Scientist: The target is a DUF2442 domain-containing protein from an unclassified Spirosoma.

Target sequence: MAALPTFKGVFFQADQVGFELSDGRTILIPLSWSKPLAAATPKQRTSFEITELNVFWDELDEIIGVENLLYGRHLFL

Starting nanobody sequence: QVQLVESGGGLVQAGGSLRLSCAASGFTSSIRMTAWYRQAPGKEREWVAAIFSRKGTKKYADSVKGRFTISRDNAKNTVYLQMNSLKPEDTAVYYCYVLAGGSYWGQGTQVTVSA

Co-folded model of the target and the binder:
Amino acid sequence: MAALPTFKGVFFQADQVGFELSDGRTILIPLSWSKPLAAATPKQRTSFEITELNVFWDELDEIIGVENLLYGRHLFL
Amino acid sequence: QVQLVESGGGLVQAGGSLRLSCAASGFTSSIRMTAWYRQAPGKEREWVAAIFSRKGTKKYADSVKGRFTISRDNAKNTVYLQMNSLKPEDTAVYYCYVLAGGSYWGQGTQVTVSA
Repeated sequence: MAALPTFKGVFFQADQVGFELSDGRTILIPLSWSKPLAAATPKQRTSFEITELNVFWDELDEIIGVENLLYGRHLFL
Repeated sequence: QVQLVESGGGLVQAGGSLRLSCAASGFTSSIRMTAWYRQAPGKEREWVAAIFSRKGTKKYADSVKGRFTISRDNAKNTVYLQMNSLKPEDTAVYYCYVLAGGSYWGQGTQVTVSA
């Protein structure tokens, strides 16, 4: 079974959040898919911590996993 | 030294209840999030529930919503998973996961639900 890609970067543009992965993919999702991110200030959105398989927003109690992005598992709801 | 100690697993009949505990000690970084995962024989490990430290936000997998409750006792540095209305499909090894400056996993506790 192939290893999961890891997070390399996170960025925001317009009403989207983008995720750069170790396998070269960039995945964009609407901010509206995360109520905490959609309601956050720009400072709050950019205050994140990247682990290998997760991006964590401590102030927002939000976490997005690479499996959430690729397969819809561990959803935000 | 960092320790995660799970307890509360066991054998229970369908419809019964169990309460799992994950006691955390020795962490030098603040615990940011604690979660429960489970893995049944022949299946992939799956996320069950999570509790975040800052605001106390709780999240649940659809398969356990309404039956399981995650909670935290800050004085004891312990997170609980109250499992009610247990089904044979809930049979698995349950693992505690902690995010605190790094990722930490417990050793697992067996939950067996008999018909």

Colleague: All the structures and binding outcomes here come from computed predictions, not measurements.

Scientist: With each chain numbered sequentially, the first step makes Arg32Trp in the nanobody's CDR1 and Phe52Tyr in CDR2. What happens?

Colleague: Predicted binding is unchanged. Trp32 trades arginine's salt bridges with target Glu49 and Asp58 for contact with Thr51 and Ile63, while staying against Phe56. Tyr52 leaves target Phe56 and Glu62 and reaches Phe76. The pose shifts, and binder Leu99 loses Phe56. Gains and losses may cancel, and the starting design remains the baseline.

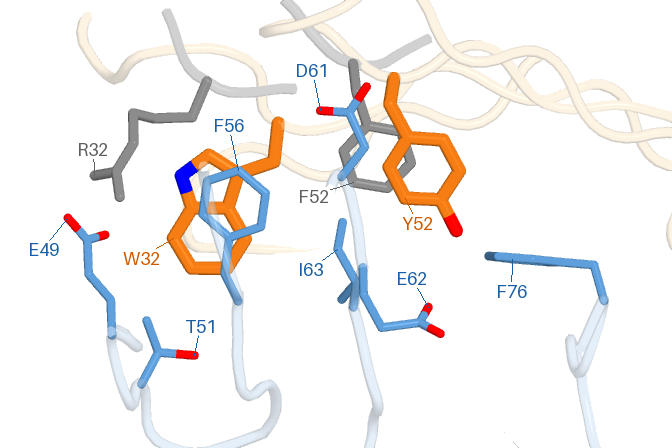
Arg32Trp and Phe52Tyr near target Glu49, Phe56, Ile63 and Phe76, with old side chains gray, new ones orange and target residues blue. In every panel, a dashed line is a polar contact in that particular model; the description keeps to bonds found in a majority of the models.

Scientist: What about Lys55Pro in CDR2?

Colleague: It is predicted to be harmful and is dropped. Lys55 hydrogen-bonds to the backbone of target Glu59 and uses its own backbone to bond with Asp61. Proline lacks an amide hydrogen and restricts the loop, which could disrupt that arrangement, but the variant has no reliable pose to confirm this.

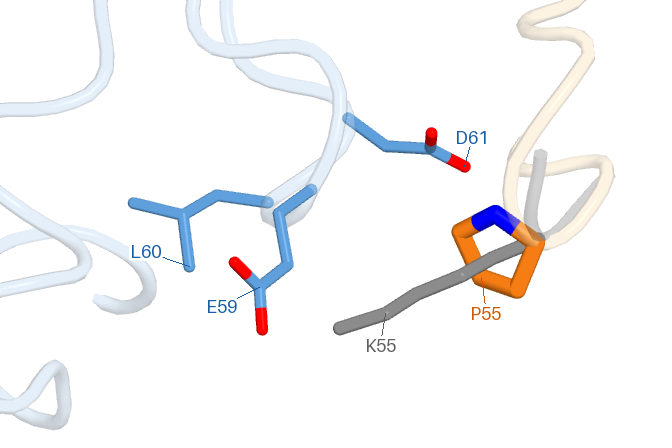
Lys55Pro laid onto the earlier pose, beside target Glu59, Leu60 and Asp61.

Scientist: And Phe52Met on its own?

Colleague: That is predicted to be neutral, so the baseline stays. Methionine keeps phenylalanine's contacts with target Phe56, Asp61 and Ile63, losing only Glu62. A flexible hydrophobic chain seems able to stand in for the ring.

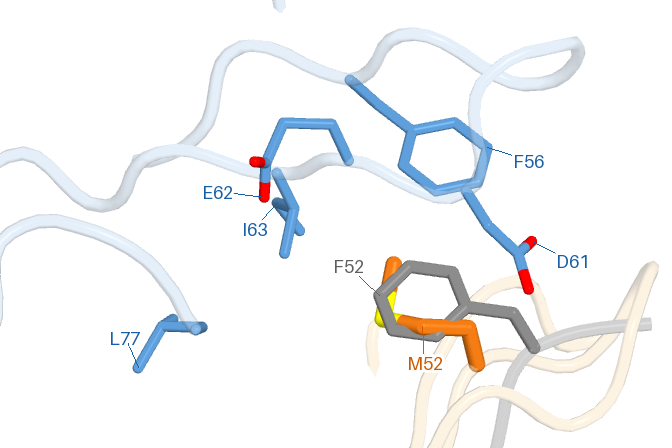
Phe52Met among target Phe56, Asp61, Glu62 and Ile63.

Scientist: Suppose we combine Arg32Lys with Lys55Ala.

Colleague: The pair is predicted to be harmless, though it isn't kept. Lys32 still lies against target Phe56 but lacks arginine's salt bridges. Ala55 loses the hydrogen bonds and only grazes Asp61, and binder Arg54 loses its bridge to Asp58. The contacts don't explain why so much polar bonding can go at no apparent cost.

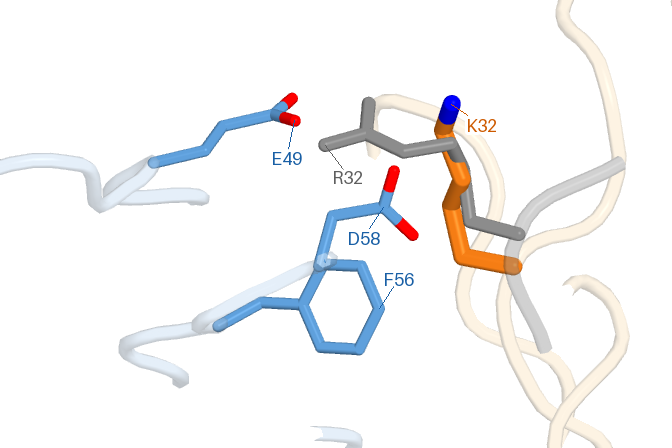
Arg32Lys beside target Glu49, Phe56 and Asp58.

Scientist: How does Arg32Trp do without a partner edit?

Colleague: It leaves predicted binding unchanged, and the baseline with it. Tryptophan rests against target Glu49 and Phe56, the salt bridges vanish, and the pose moves, taking binder Leu99 off Phe56. Arginine, lysine and tryptophan all reach Phe56, so that contact may matter more than charge at position 32.

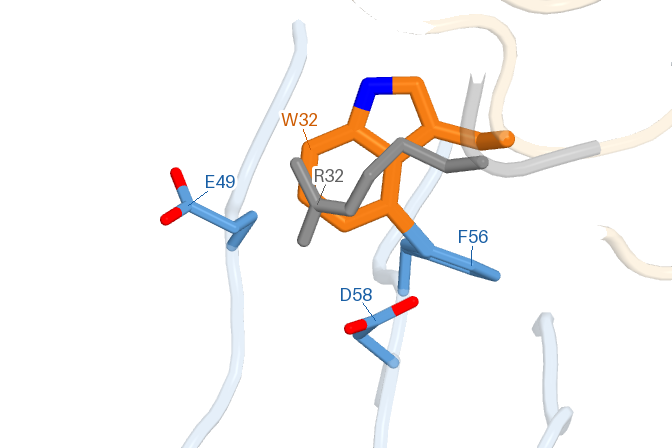
Arg32Trp near target Glu49, Phe56 and Asp58.

Scientist: What if position 52 becomes small and polar, with Phe52Ser?

Colleague: The edit is predicted to be neutral, but that is doubtful because the variant's placement is uncertain. Serine is too short to cover target Phe56, Asp61, Glu62 and Ile63 as the ring does, and I can't say what compensates. Phe52 stays.

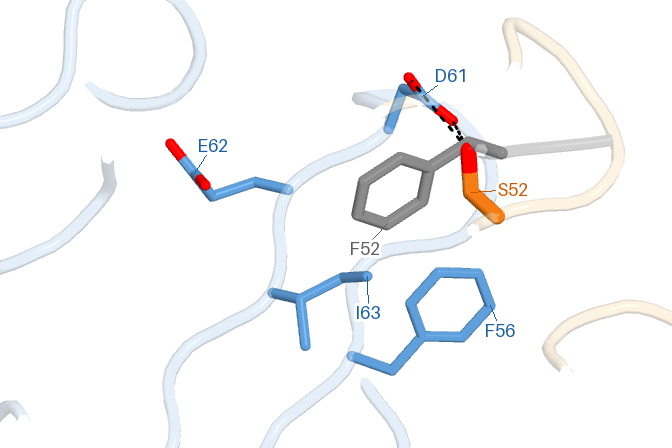
Phe52Ser with target Phe56, Asp61, Glu62 and Ile63.

Scientist: Next come Arg54Lys in CDR2 and Leu99Phe in CDR3.

Colleague: Together they are predicted to be beneficial, and they form the new baseline. Arg54 makes a salt bridge with target Asp58, whereas Lys54 bridges to Glu59 as well. Leu99 touches only target Phe56, while the broader Phe99 also covers Thr51 and Ile63. Better charge pairing and more buried surface are both plausible causes, and this step can't separate them.

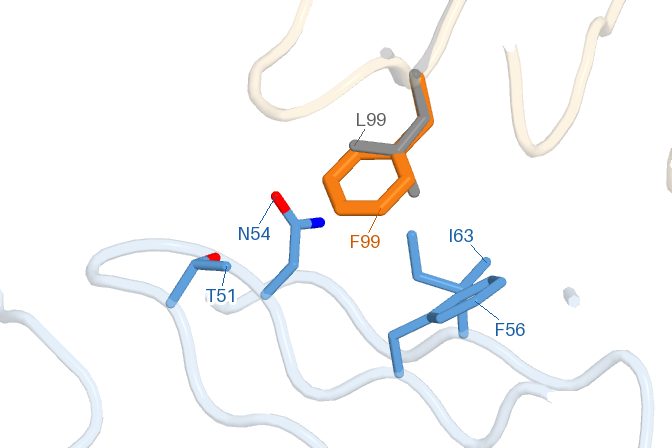
Leu99Phe near target Thr51, Asn54, Phe56 and Ile63, with the old binder laid onto the new pose.

Scientist: From there, what do Lys59Tyr in CDR2 and Phe99Arg do?

Colleague: Predicted binding is unchanged, and neither is carried forward. Tyr59 gives up lysine's salt bridge with target Glu62 and its bond to the Asp61 backbone, meeting Phe76 instead. Arg99 leaves Thr51 and Phe56, stays by Ile63, and hydrogen-bonds to Asn68 and the Leu77 backbone. Binder Phe52 also loses Phe56 as the pose shifts. The new contacts may offset the old.

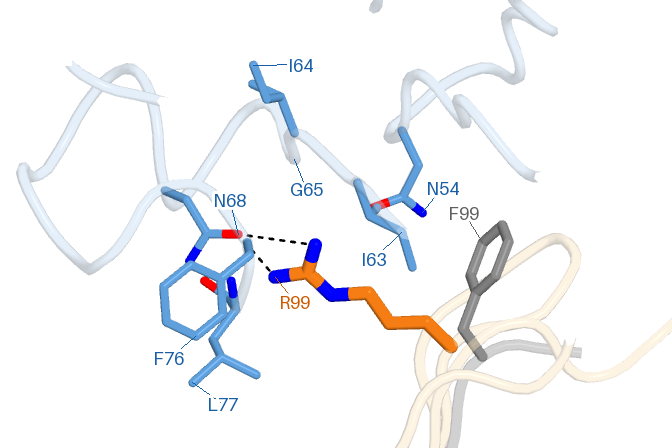
Phe99Arg among target Asn54, Ile63, Asn68 and Leu77.

Scientist: And Arg32Lys paired with Phe99Tyr?

Colleague: Predicted binding is improved, so both enter the baseline. Tyr99 keeps the ring against target Thr51, Phe56 and Ile63, and adds contact with Asn54 and a hydrogen bond to Glu49. Lys32 retains Phe56 and the Asp58 salt bridge but releases Glu49. Tyrosine plausibly suits a hydrophobic patch with an acidic rim, although its effect isn't isolated.

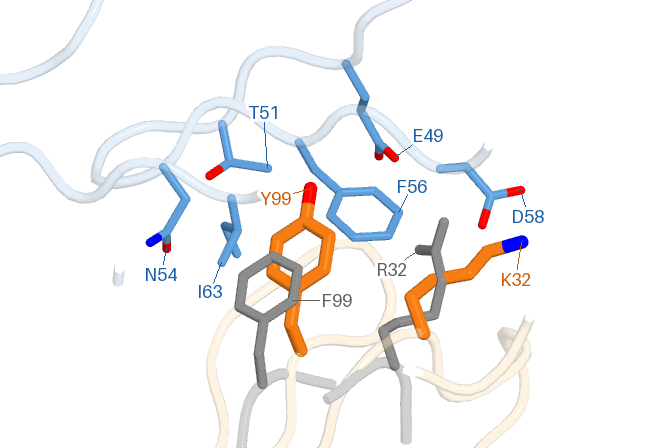
Arg32Lys and Phe99Tyr around target Glu49, Thr51, Asn54, Phe56, Asp58 and Ile63.

Scientist: Back at position 55, how does Lys55Arg fare?

Colleague: This single edit is predicted to be very helpful and joins the baseline. Like lysine, arginine bonds to the backbone of target Glu59, but it also reaches the Asp58 backbone and forms a salt bridge with Asp61. Its guanidinium group can donate hydrogen bonds in several directions, which probably suits this acidic stretch. Since alanine is tolerated earlier, arginine seems to add a grip that lysine doesn't supply.

Elsewhere, binder Tyr37 gains target Leu77, Ala50 gains Phe76, and Trp47 moves from Leu77 to Phe76. Binder Met33 loses Ile63, and Lys54 fits less closely against Asp58. That rearrangement may contribute too.

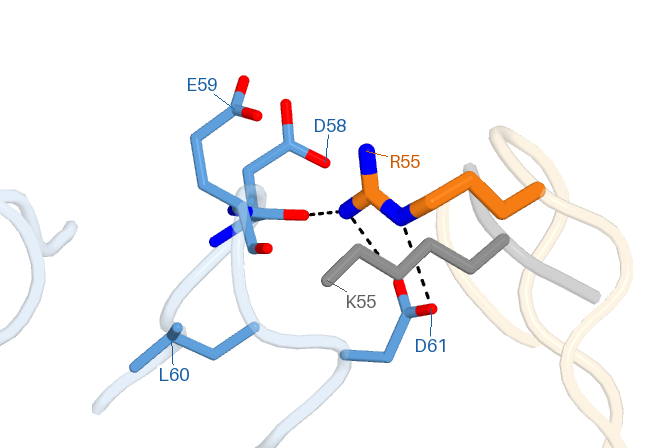
Lys55Arg alongside target Asp58, Glu59, Leu60 and Asp61.

Scientist: On this baseline, what comes of Lys59Tyr with Tyr99Arg?

Colleague: Predicted binding is sharply reduced, and the baseline holds. The nanobody adopts a different pose. Tyr59 keeps the bond to the target's Asp61 backbone and touches Ile63 and Leu77, but loses Phe76 and the Glu62 salt bridge. Arg99 bridges to Glu49 and Asp58 and stays by Phe56, while leaving Thr51, Asn54 and Ile63. The same two residues are neutral earlier, so their cost seems to depend on the interface they replace.

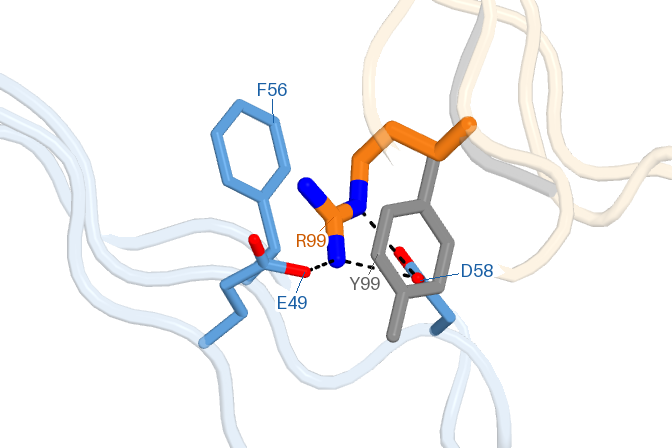
Tyr99Arg near target Glu49, Phe56 and Asp58, with the old binder laid onto the new pose.

Scientist: What about Ala35Leu in CDR1 and Ser103Asn in CDR3?

Colleague: They are predicted to be deleterious and are set aside. Ala35 just brushes target Leu77, and Leu35 is similarly marginal near Asn54 and Ile63. Ser103 skims Asn54, whereas Asn103 bonds to the Glu52 backbone. The pose shifts: binder Lys32 gains a bridge to Glu49, and Met33 moves to Phe56 and Ile63. However, Met33 and Tyr37 lose Leu77 and Trp47 loses Phe76, which may outweigh those gains.

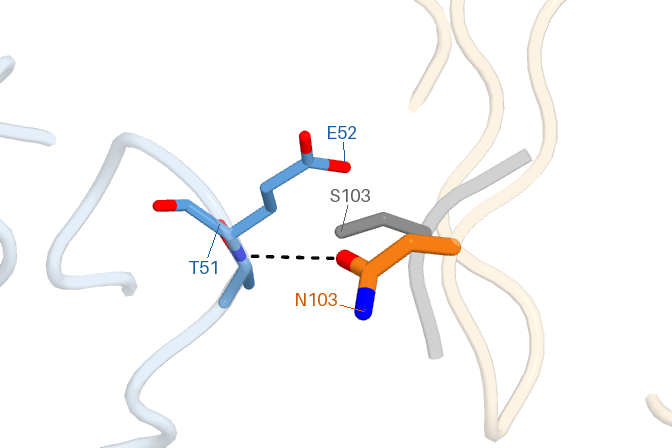
Ser103Asn beside target Thr51 and Glu52, with the old binder laid onto the new pose.

Scientist: How do Lys59Asp and, in CDR3, Gly101Asp turn out?

Colleague: The pair is predicted to be severely harmful, so it is discarded. Lys59 engages target Asp61, Glu62 and Phe76, and Gly101 sits at the fringe of Glu49 and Thr51. Neither aspartate finds a lasting partner. Binder Ala50 and Phe52 also lose Phe76, though Lys32 gains a bridge to Glu49. Both edits put negative charge near target acids, so repulsion is a likely cause.

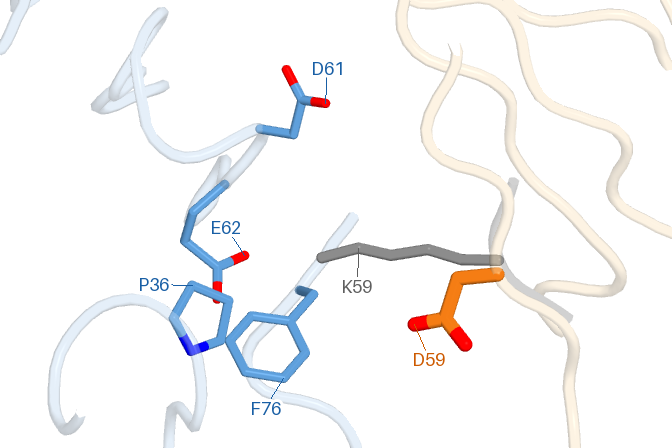
Lys59Asp near target Pro36, Asp61, Glu62 and Phe76.

Scientist: And Ala50Leu with Phe52Val, both in CDR2?

Colleague: Here predicted binding is greatly reduced, and the baseline is retained. Ala50 sits against target Phe76, and Phe52 spans Phe56, Asp61 and Phe76. Leucine might crowd Phe76, or valine might leave a gap, but no dependable pose emerges. Other replacements at 52 are neutral on the starting design, so I can't blame the lost ring alone.

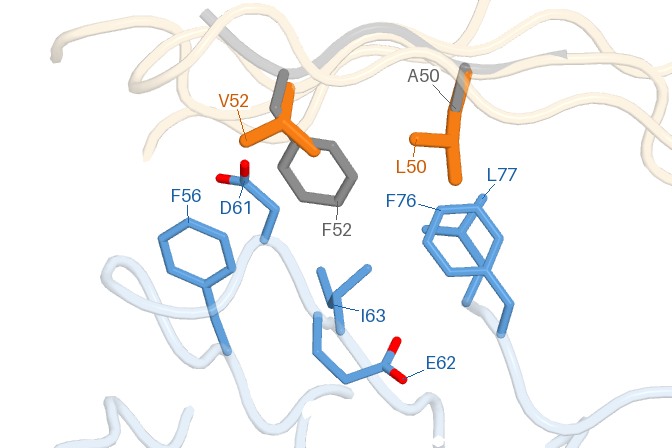
Ala50Leu and Phe52Val laid onto the earlier pose, near target Phe56, Asp61, Ile63 and Phe76.

Scientist: What do Tyr97Trp and Ser103Thr do in CDR3?

Colleague: They are predicted to be strongly deleterious and aren't adopted. Tyr97 lies against target Leu77, but the bulkier tryptophan makes only glancing contact with Asn54 and Ile63. Binder Tyr37 loses Leu77 too, while Met33 gains Ile63 and Arg55 settles closer to Asp61. Thr103, like serine, hardly reaches Asn54. Uncovering Leu77 seems the likelier cause, though the edits aren't separated.

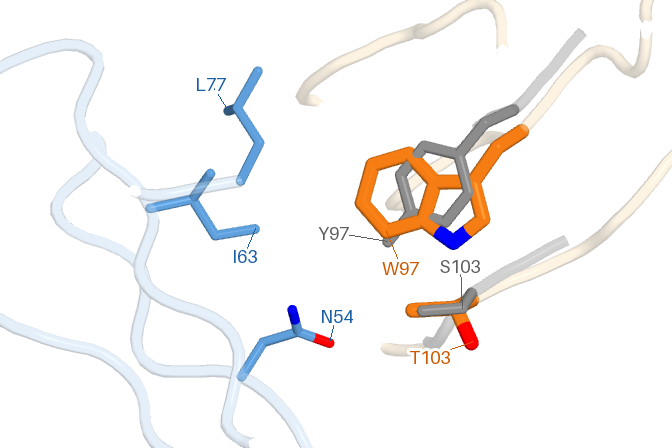
Tyr97Trp and Ser103Thr with target Asn54, Ile63 and Leu77.

Scientist: And Ala35Thr together with Lys59Ser?

Colleague: Predicted binding is much reduced, so the baseline stands. Thr35 loses alanine's faint contact with target Leu77. Ser59 hydrogen-bonds to His74 but gives up Asp61, Glu62 and Phe76. In the shifted pose, binder Lys32 bridges to Asp58 and Met33 moves to Phe56 and Ile63, while Met33 and Tyr37 leave Leu77 and Trp47 leaves Phe76. Again, a weaker prediction accompanies loss of that hydrophobic pair.

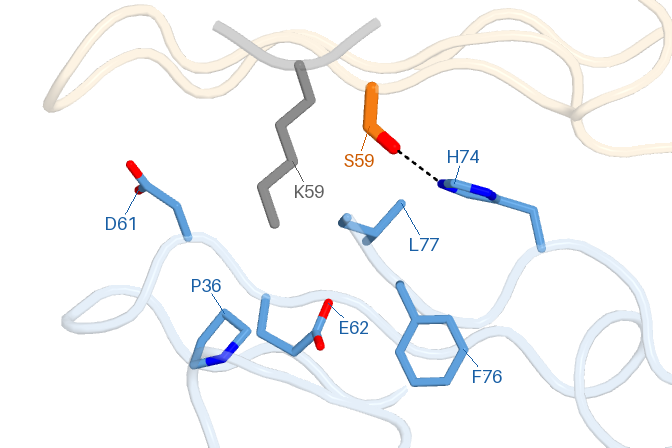
Lys59Ser near target Asp61, Glu62, His74 and Phe76.

Scientist: Which design is best overall?

Colleague: The one carrying Arg32Lys, Arg54Lys, Lys55Arg and Leu99Tyr. Its predicted binding is greatly improved over the start, with moderate confidence in the modelled interface.

Final sequence: QVQLVESGGGLVQAGGSLRLSCAASGFTSSIKMTAWYRQAPGKEREWVAAIFSKRGTKKYADSVKGRFTISRDNAKNTVYLQMNSLKPEDTAVYYCYVYAGGSYWGQGTQVTVSA

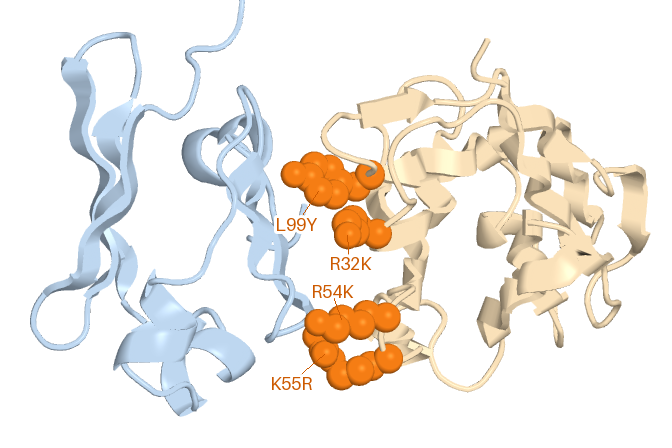
The whole final complex, with the target pale blue, the binder pale orange and side chains that differ from the start as orange spheres.

Scientist: So what does this target want from a binder?

Colleague: The predictions favor positive side chains along the target's acidic stretch: Lys54 at Asp58, Lys59 at Glu62 and, most clearly, Arg55 at Asp61 and the nearby backbone. Binder Thr57 adds a hydrogen bond to Asp61.

They also favor covering the hydrophobic surfaces. Binder Tyr99 lies over target Thr51, Phe56 and Ile63 while bonding to Glu49, and Lys32 and Phe52 flank Phe56. Target Phe76 is held by binder Trp47, a small Ala50, Phe52 and Lys59, and Leu77 by Met33, Tyr37 and Tyr97.

They disfavor proline at 55, added acids facing the target's own, and changes that pull the binder off Phe76 and Leu77. Larger residues at 35, 50 and 97 are also suspect, though each appears only alongside another edit.